# A minibinder against a CHRD domain-containing protein

The target is a CHRD domain-containing protein from Cytophagales, possibly represented here by a single domain. Its site combines short strands with loops rich in proline and glycine, bordered by a helix.

Target sequence: MLGFSSCNDDDDGNLPDPADEIVMLDDATLSGSQEVPSNSSEATGTFKGQYNKDTKRLSYTITFEGITPTAMHFHKGAPGMAGPIVIPINPGSNPYSGSNPFNTPLSGSTSALTTEQEADLLAGNWFLNIHSAEFPDGEIRAQITQ

Starting binder, 76 residues: QYYYAYASLEQLSPEEREVYEALRRGVPDEAIDRLIERFGYARLERILNALAQSVEDPEGARRVERYYELVWERRQ

Backbone model:
């Protein structure tokens, strides 16, 4: 409770609620035209996310249609550039052996980002992509921006 | 297909699990070169994805970030 006295005791760790400064990220639409190399896939997806600057965690909801995902990643890279994986996206709470089907909608959050990861994310230098058997290097992509 | 794109810790072979534990504790950059030579990019990436899933601490996150960057650089 924020209203308790500040002079009480040792365990008063008068720590504020950690959920404080939130950066709302742009809603994004994933498409094959945004991939590197660009492709003509008719698959589509959406990204919604918010970044908590106090916990250093990115929370997101991803949708997709017309694709059977084999992986999803956040990558480091400017628009039009390929780049390394930063964070693999878990398929959700589906622990099936030999199969990792991605749910849609898929909601999740990252672990706490490093300083460099945060800087890249907030600078618009992350992208999200979805891989498939047909497009092992990525079928649909969107940049993550503010 | 799904086999290489994503792997949980329980899907790693005993050999892959030993590598996972070494990476978790920390290895020098040149060890990544030897792991690429031994396993190839796809298997090593699978191990790294499993590690990235389990990381809870800032130093571990920094190691995984560095490993992905090294693998990317070598693959170019």
């Amino acid at each position: 409770m924020l209203g308790f006295s500040s002079c009480n005791d040792d365990d008063d760790g008068n720590l504020p609620d950690p959920a404080d400064e939130i950066v709302m990220l742009d809603d994004a639409t994933l498409s094959g035209s945004q991939e590197v190399p660009s492709n003509s896939s008719e698959a589509t997806g959406t990204f919604k996310g918010q970044y908590n600057k106090d916990t250093k965690r990115l929370s997101y909801t991803i949708t997709f249609e017309g694709i059977t995902p084999t992986a999803m990643h956040f990558h480091k890279g400017a628009p039009g550039m390929a780049g390394p994986i930063v964070i693999p996206i878990n398929p959700g709470s589906n622990p099936y052996s030999g199969s990792n089907p991605f749910n849609t909608p898929l909601s999740g959050s990252t672990s706490a980002l490093t300083t460099e990861q945060e800087a890249d994310l907030l600078a618009g230098n992350w992208f999200l992509n979805i891989h498939s058997a047909e497009f092992p290097d990525g079928e649909i992509r969107a940049q993550i921006t503010q | 297909q799904y086999y290489y794109a994503y792997a949980s810790l329980e899907q790693l072979s005993p050999e892959e699990r030993e590598v996972y534990e070494a990476l978790r504790r920390g290895v020098p950059d040149e060890a990544i070169d030897r792991l690429i030579e031994r396993f190839g990019y796809a298997r090593l990436e699978r191990i790294l994805n499993a590690l990235a899933q389990s990381v809870e601490d800032p130093e571990g996150a920094r190691r995984v970030e560095r490993y992905y960057e090294l693998v990317w650089e070598r693959r170019q």

None of these binders has been made or assayed, so all structures and binding effects are predictions.

At the start, binder helix 3 lays E45 against target I85, N49 and A52 against target P88, and Q53 against target N90. From helix 4, Y68 covers target I85, V86 and P88, W72 covers target A82, G83 and P84, and E65 hydrogen-bonds to target T114. In the binder's N-terminal loop, Y2 and Y6 meet target T70 and P91, respectively. Each variant is built on and compared with the reference, the best design so far.

## The helices over target I85 and P88

If A52V is engineered into this binder, the target is predicted to find it a much looser partner. Binder A52 rests on the ring of target P88, and with valine no reliable bound arrangement emerges. There is probably too little room here for a branched side chain.

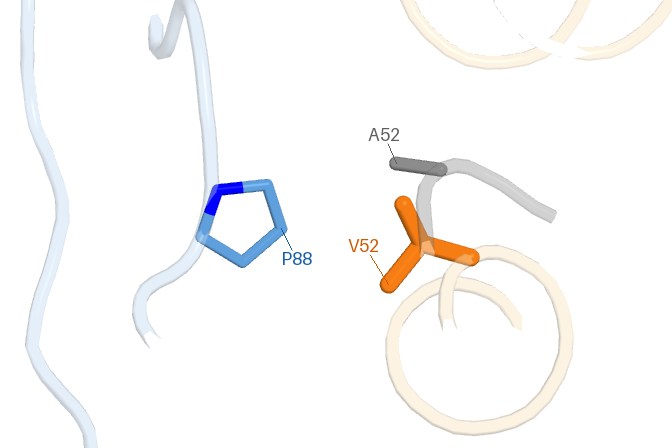
A52V beside target P88, with the old side chain gray, the new one orange and the target blue. Only one of the repeated predictions is pictured each time, with dashes for its possible hydrogen bonds; the description keeps to bonds found in a majority of the models.

With E45L, R62Q, E65V and Y68A, affinity is estimated to be far lower than the reference's, and the binder cannot be placed with confidence. Removing the ring that covers target I85, V86 and P88 is a plausible cause, although the other changes also alter residues at or near the interface.

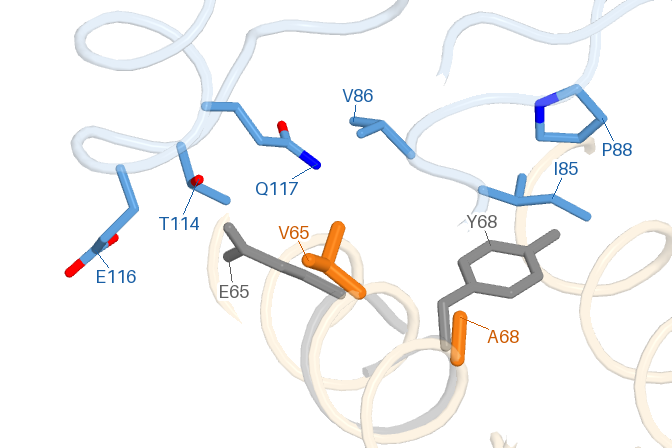
E65V and Y68A overlaid on the reference pose, near target I85, V86, P88 and T114.

The predicted effect of E45Y, E65K and E69V on binding is strongly detrimental. Binder E65 lies near the like-charged target E116, so lysine might seem a natural fit. Yet this combination, which also puts a bulky ring at the position facing target I85, yields no dependable complex.

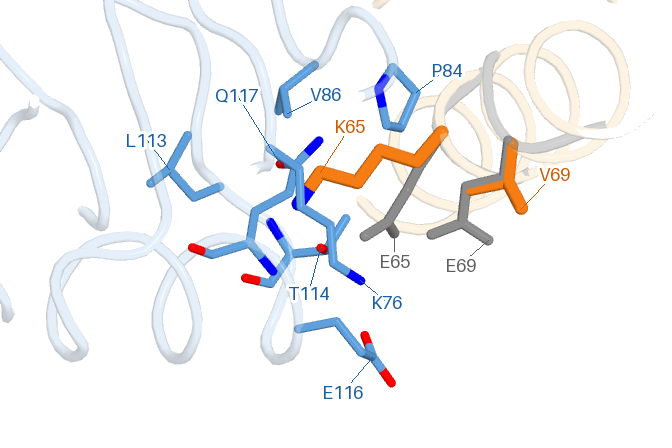
E65K and E69V on the reference pose, with target K76, P84, T114 and E116.

Following Q11D, A61N, E65Y and W72N, computed affinity falls steeply, and the pose is again uncertain. Asparagine is unlikely to replace tryptophan's broad cover over target A82, G83 and P84, but no single change can be blamed.

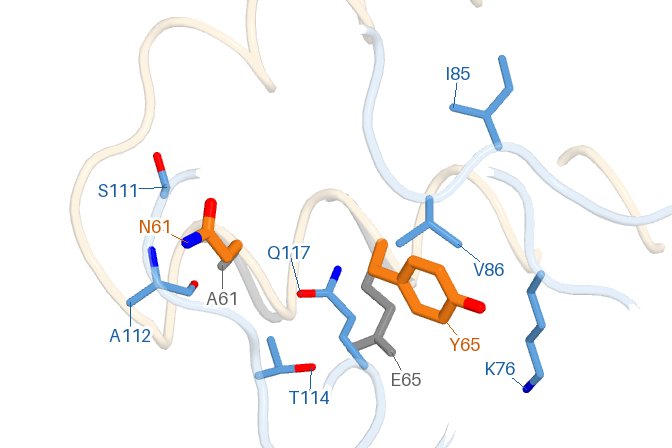
E65Y and A61N on the reference pose, near target I85, V86, A112 and T114.

## Helix 4 beside target T114

With E45V, P58N and A61T built in, the target is expected to find the binder a looser partner. Binder T61 settles against target T114, while V45 only grazes target I85. The pose shifts, adding a backbone hydrogen bond from binder Y6 to target T70 and a salt bridge from binder R75 to target D137. These gains apparently fail to pay for the rearrangement.

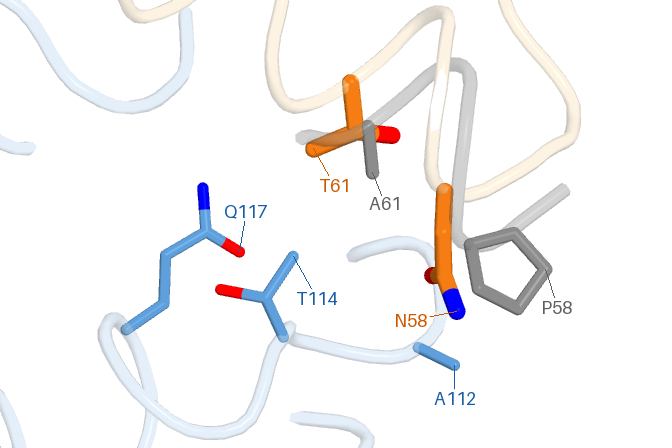
A61T and P58N beside target A112, T114 and Q117.

The estimated affinity of the E10V, E65D and R75I variant is far below the reference's, with no trustworthy pose to inspect. Aspartate keeps the charge at binder position 65 but shortens its reach, which may cost the hydrogen bond to target T114. The starting design remains the reference.

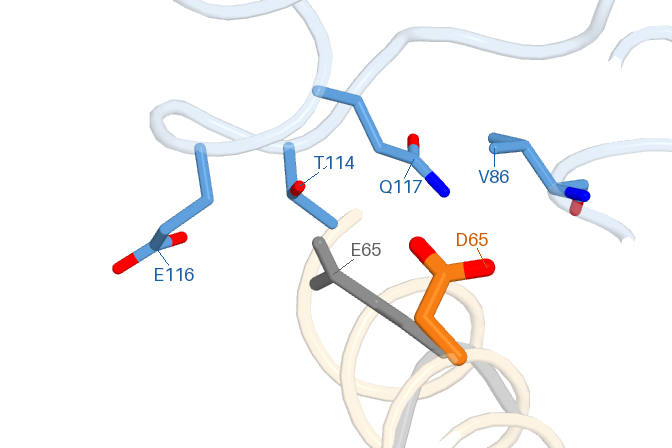
E65D on the reference pose, with target V86, T114, E116 and Q117.

The modelled effect of P58E on binding is favorable. Binder P58, early in helix 4, has no consistent target contact, whereas glutamate lies against target T114, probably helped by its longer, flexible side chain. Elsewhere, binder Y4 gains packing on target T70 and binder Q53 loses its packing on target N90. This variant becomes the reference.

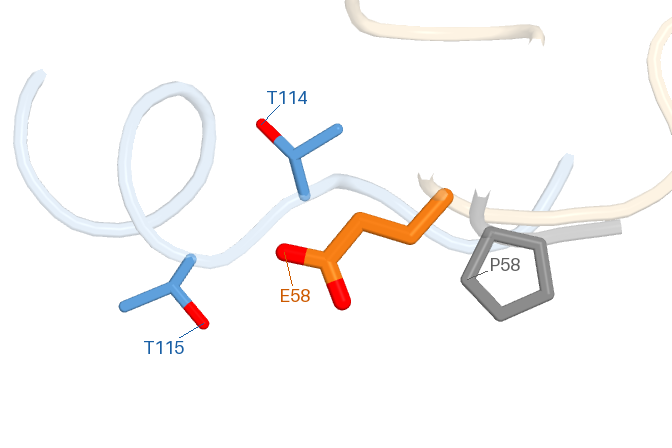
P58E beside target T114 and T115.

## The N-terminal loop and the middle of helix 4

After Y2M, Y3W, E58L and R75Y, predicted affinity drops sharply. Binder L58 still meets target T114, and W3 finds target G98, but binder positions 2 and 4 both let go of target T70. Loosening the loop from that strand may be the costly part.

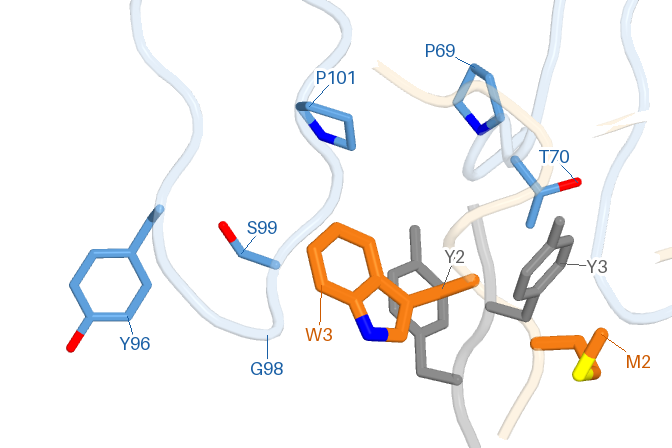
Y3W and Y2M near target P69, T70, Y96 and G98.

Give the binder Q11E, N49T, S54E and E65Y, and the target is predicted to find it a tighter partner. In the reference, binder E65 sits near the acidic target residues E116 and D120. Tyrosine removes that repulsion and lies against target P84, I85 and V86, a nonpolar surface suited to its ring. Binder T49 keeps the contact with target P88, while E11 and E54 make little or no contact.

Y65 is the likeliest contributor, though it is not isolated, and the same change did not rescue the earlier variant containing W72N. All four changes carry forward.

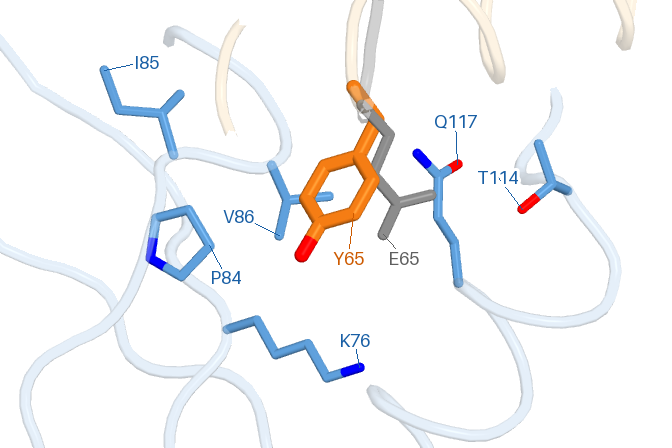
E65Y with target K76, P84, I85, V86 and T114.

For Q1R, R62K and E69D, estimated affinity is far lower than the new reference's. Binder R1 and K62 only brush the target, while D69 forms a salt bridge with target K76. In the shifted pose, binder Y65 also engages that lysine and leaves target P84 and I85. The new polar contacts seem a poor exchange for nonpolar packing.

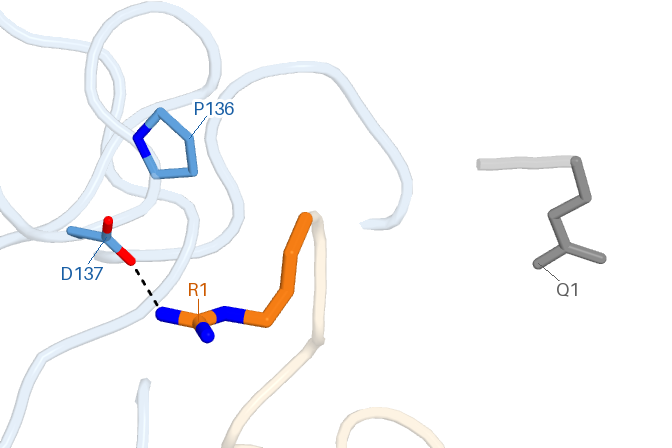
Q1R near target P136 and D137, with the reference binder overlaid on the new pose.

A61S alone has a detrimental effect on predicted binding. Binder A61 lightly touches target T114 and Q117, and serine keeps only the former. Such faint contacts explain little, though serine's weaker preference for helices could matter.

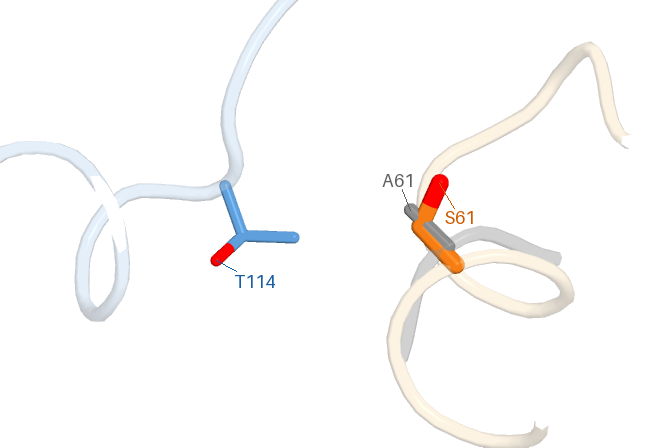
A61S beside target T114.

Computed affinity decreases greatly following Q1V, Q53S and Y65W. Binder S53 loses glutamine's hydrogen bond and packing with target N90. W65 lies against target E116 and Q117 instead of P84, I85 and V86, suggesting that the larger ring does not fit where tyrosine does. Either loss could contribute.

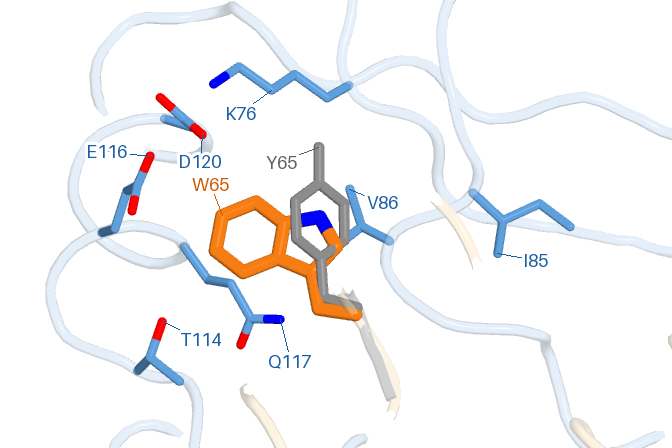
Y65W among target I85, V86, E116, Q117 and D120.

If Y6H, E45Q, Q53M and R75L are introduced, the target is expected to hold the binder more loosely. The pose shifts, with binder H6 making a backbone hydrogen bond to target T70 and Y4 meeting target H73 and H131. However, the hydrogen bonds from binder E45 to target H73 and from Q53 to target N90 disappear, as does the reference's salt bridge from R75 to target D137. Added packing apparently cannot replace these polar links.

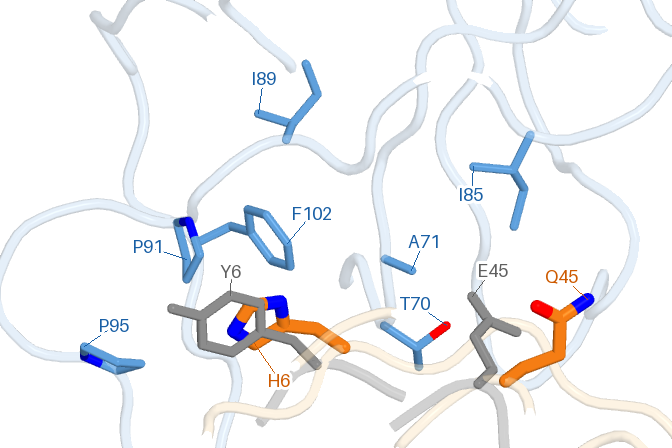
Y6H and E45Q with target T70, I85, P91 and F102.

The Y2F, Y6W and E58M variant has a much lower estimated affinity than the reference. Binder M58 reaches target L113 and T114, but F2 releases target T70, and W6 gives up tyrosine's contacts with target N90, P91 and P95. As the pose shifts, binder Y65 also leaves target P84 and I85 for E116, Q117 and D120, so the disturbance extends well beyond the changed residues.

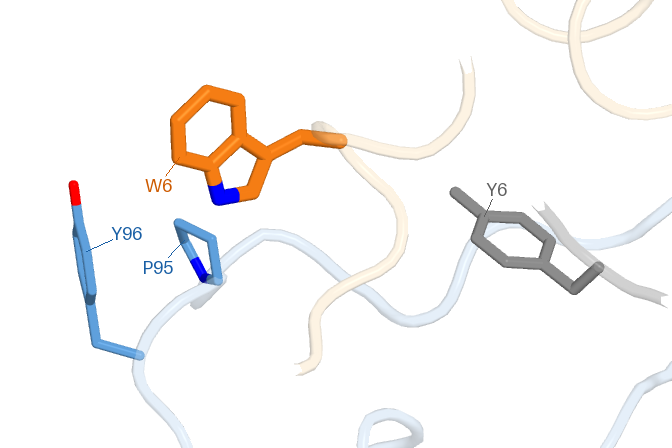
Y6W near target P95 and Y96, with the reference binder overlaid on the new pose.

## The aromatic rings along target A82 to P91

Together, E11K, Y65L and R75F are predicted to be very detrimental to binding, and no convincing complex forms. Leucine may cover target P84, I85 and V86 less well than a flat ring, and phenylalanine cannot make arginine's salt bridge to target D137.

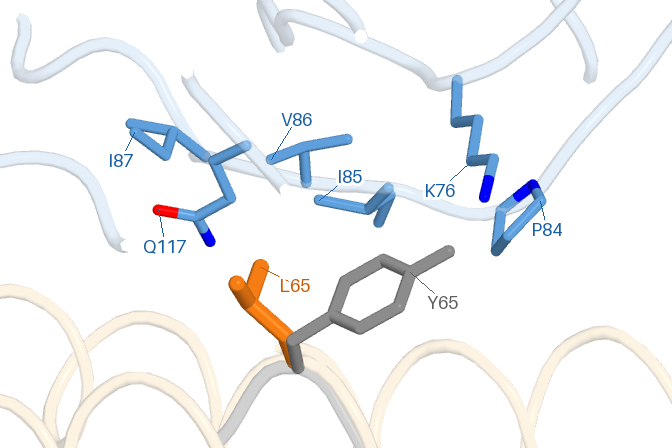
Y65L on the reference pose, near target P84, I85 and V86.

Following Y2R, T49E and Y68T, modelled affinity falls far below the reference's, and the binder's placement is unresolved. Binder T49 and Y68 both rest on target P88 in the reference. Putting a charge beside that proline while removing the neighboring ring probably undermines the center of the interface.

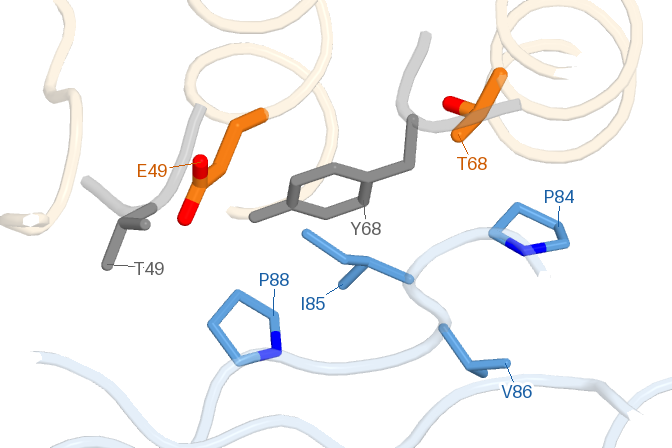
Y68T and T49E with target P84, I85, V86 and P88.

With Y6F, Y68F and W72F engineered in, the target is predicted to find the binder a tighter partner. Binder F6 keeps target N90 and P91 and trades P95 for I89. F68 retains target I85 and P88, and F72 still covers target A82, G83 and P84, although tryptophan's hydrogen bond to the G83 backbone is gone. These surfaces seem to need the rings more than their polar groups. The changes share the credit and all enter the reference.

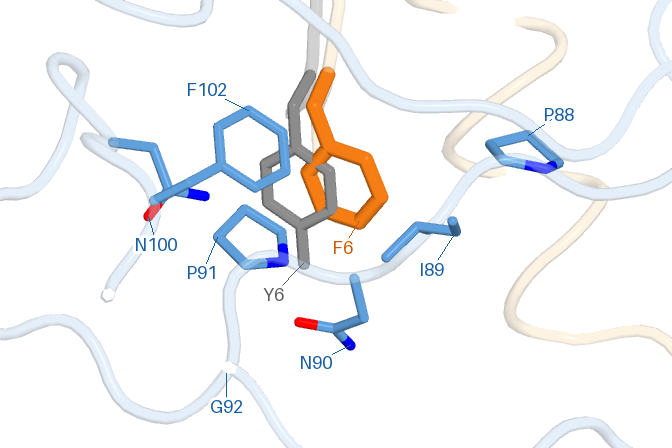
Y6F beside target I89, N90, P91 and F102.

Affinity with E58Y, F68Y and E69Q is estimated to be far lower, and there is no reliable pose to explain why. Earlier references accommodate tyrosine at binder position 68, so suspicion falls more on the bulky Y58 at the position facing target T114, on Q69, or on the combination.

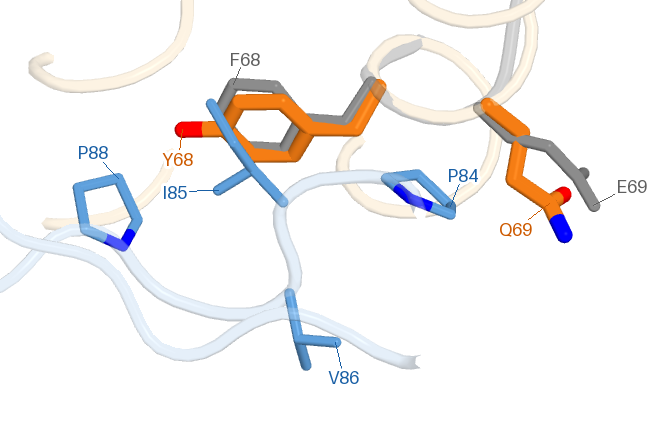
F68Y and E69Q on the reference pose, with target P84, I85, V86 and P88.

The computed effect of F6Y, E58D and A61P on binding is severely detrimental. Binder position 6 loses target I89, N90 and P91, position 58 loses target T114, and E45 loses target H73 and I85. A regained salt bridge from binder R75 to target D137 does not compensate. Since earlier references tolerate Y6, the likelier causes are proline distorting helix 4 and aspartate's shorter reach.

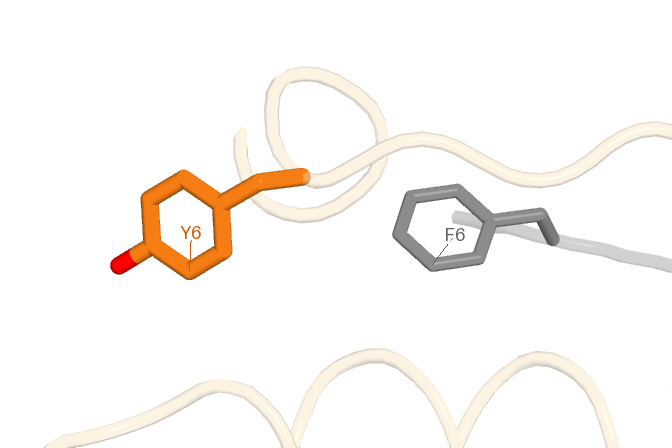
F6Y, with the reference binder overlaid on the new pose.

## The whole interface

The best design is the Y6F, Y68F and W72F variant, which also inherits Q11E, N49T, S54E, P58E and E65Y. It is predicted to bind far better than the start, with a confidently modelled interface.

Final sequence: QYYYAFASLEELSPEEREVYEALRRGVPDEAIDRLIERFGYARLERILTALAQEVEDEEGARRVYRYFELVFERRQ

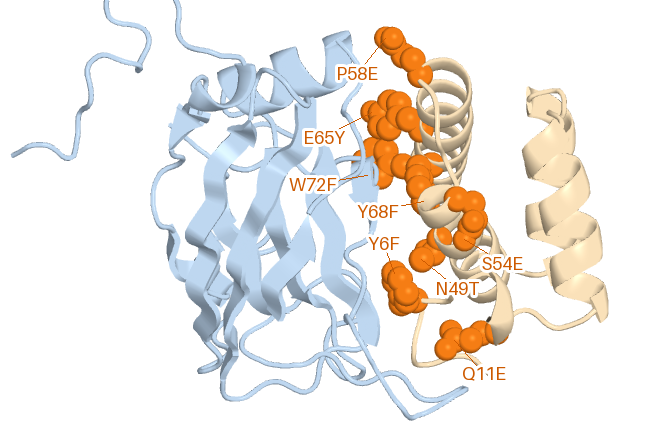
The final complex, with the target pale blue, the binder pale orange and side chains that differ from the start as orange spheres.

The predictions favor aromatic rings along the target's largely nonpolar stretch from A82 to P91. Binder F72 covers target A82 to P84, Y65 covers target P84 to V86, F68 covers target I85 and P88, and F6 covers target I89 to P91. Against target P88, they favor compact, uncharged side chains on helix 3, namely T49 and especially A52.

Around this center, the favored design hydrogen-bonds binder E45 to target H73 and binder Q53 to target N90, while E58 reaches target T114. The binder's loop holds target T70 through Y4 packing and a backbone hydrogen bond from A5.

Single changes support glutamate over proline at binder position 58, alanine over valine at 52, and alanine over serine at 61. Less directly, the predictions for grouped changes argue against tryptophan at 6 or 65, loss of the rings at 65, 68 or 72, a charge at 49, and proline at 61. They also disfavor gaining a peripheral salt bridge at the expense of packing on target I85.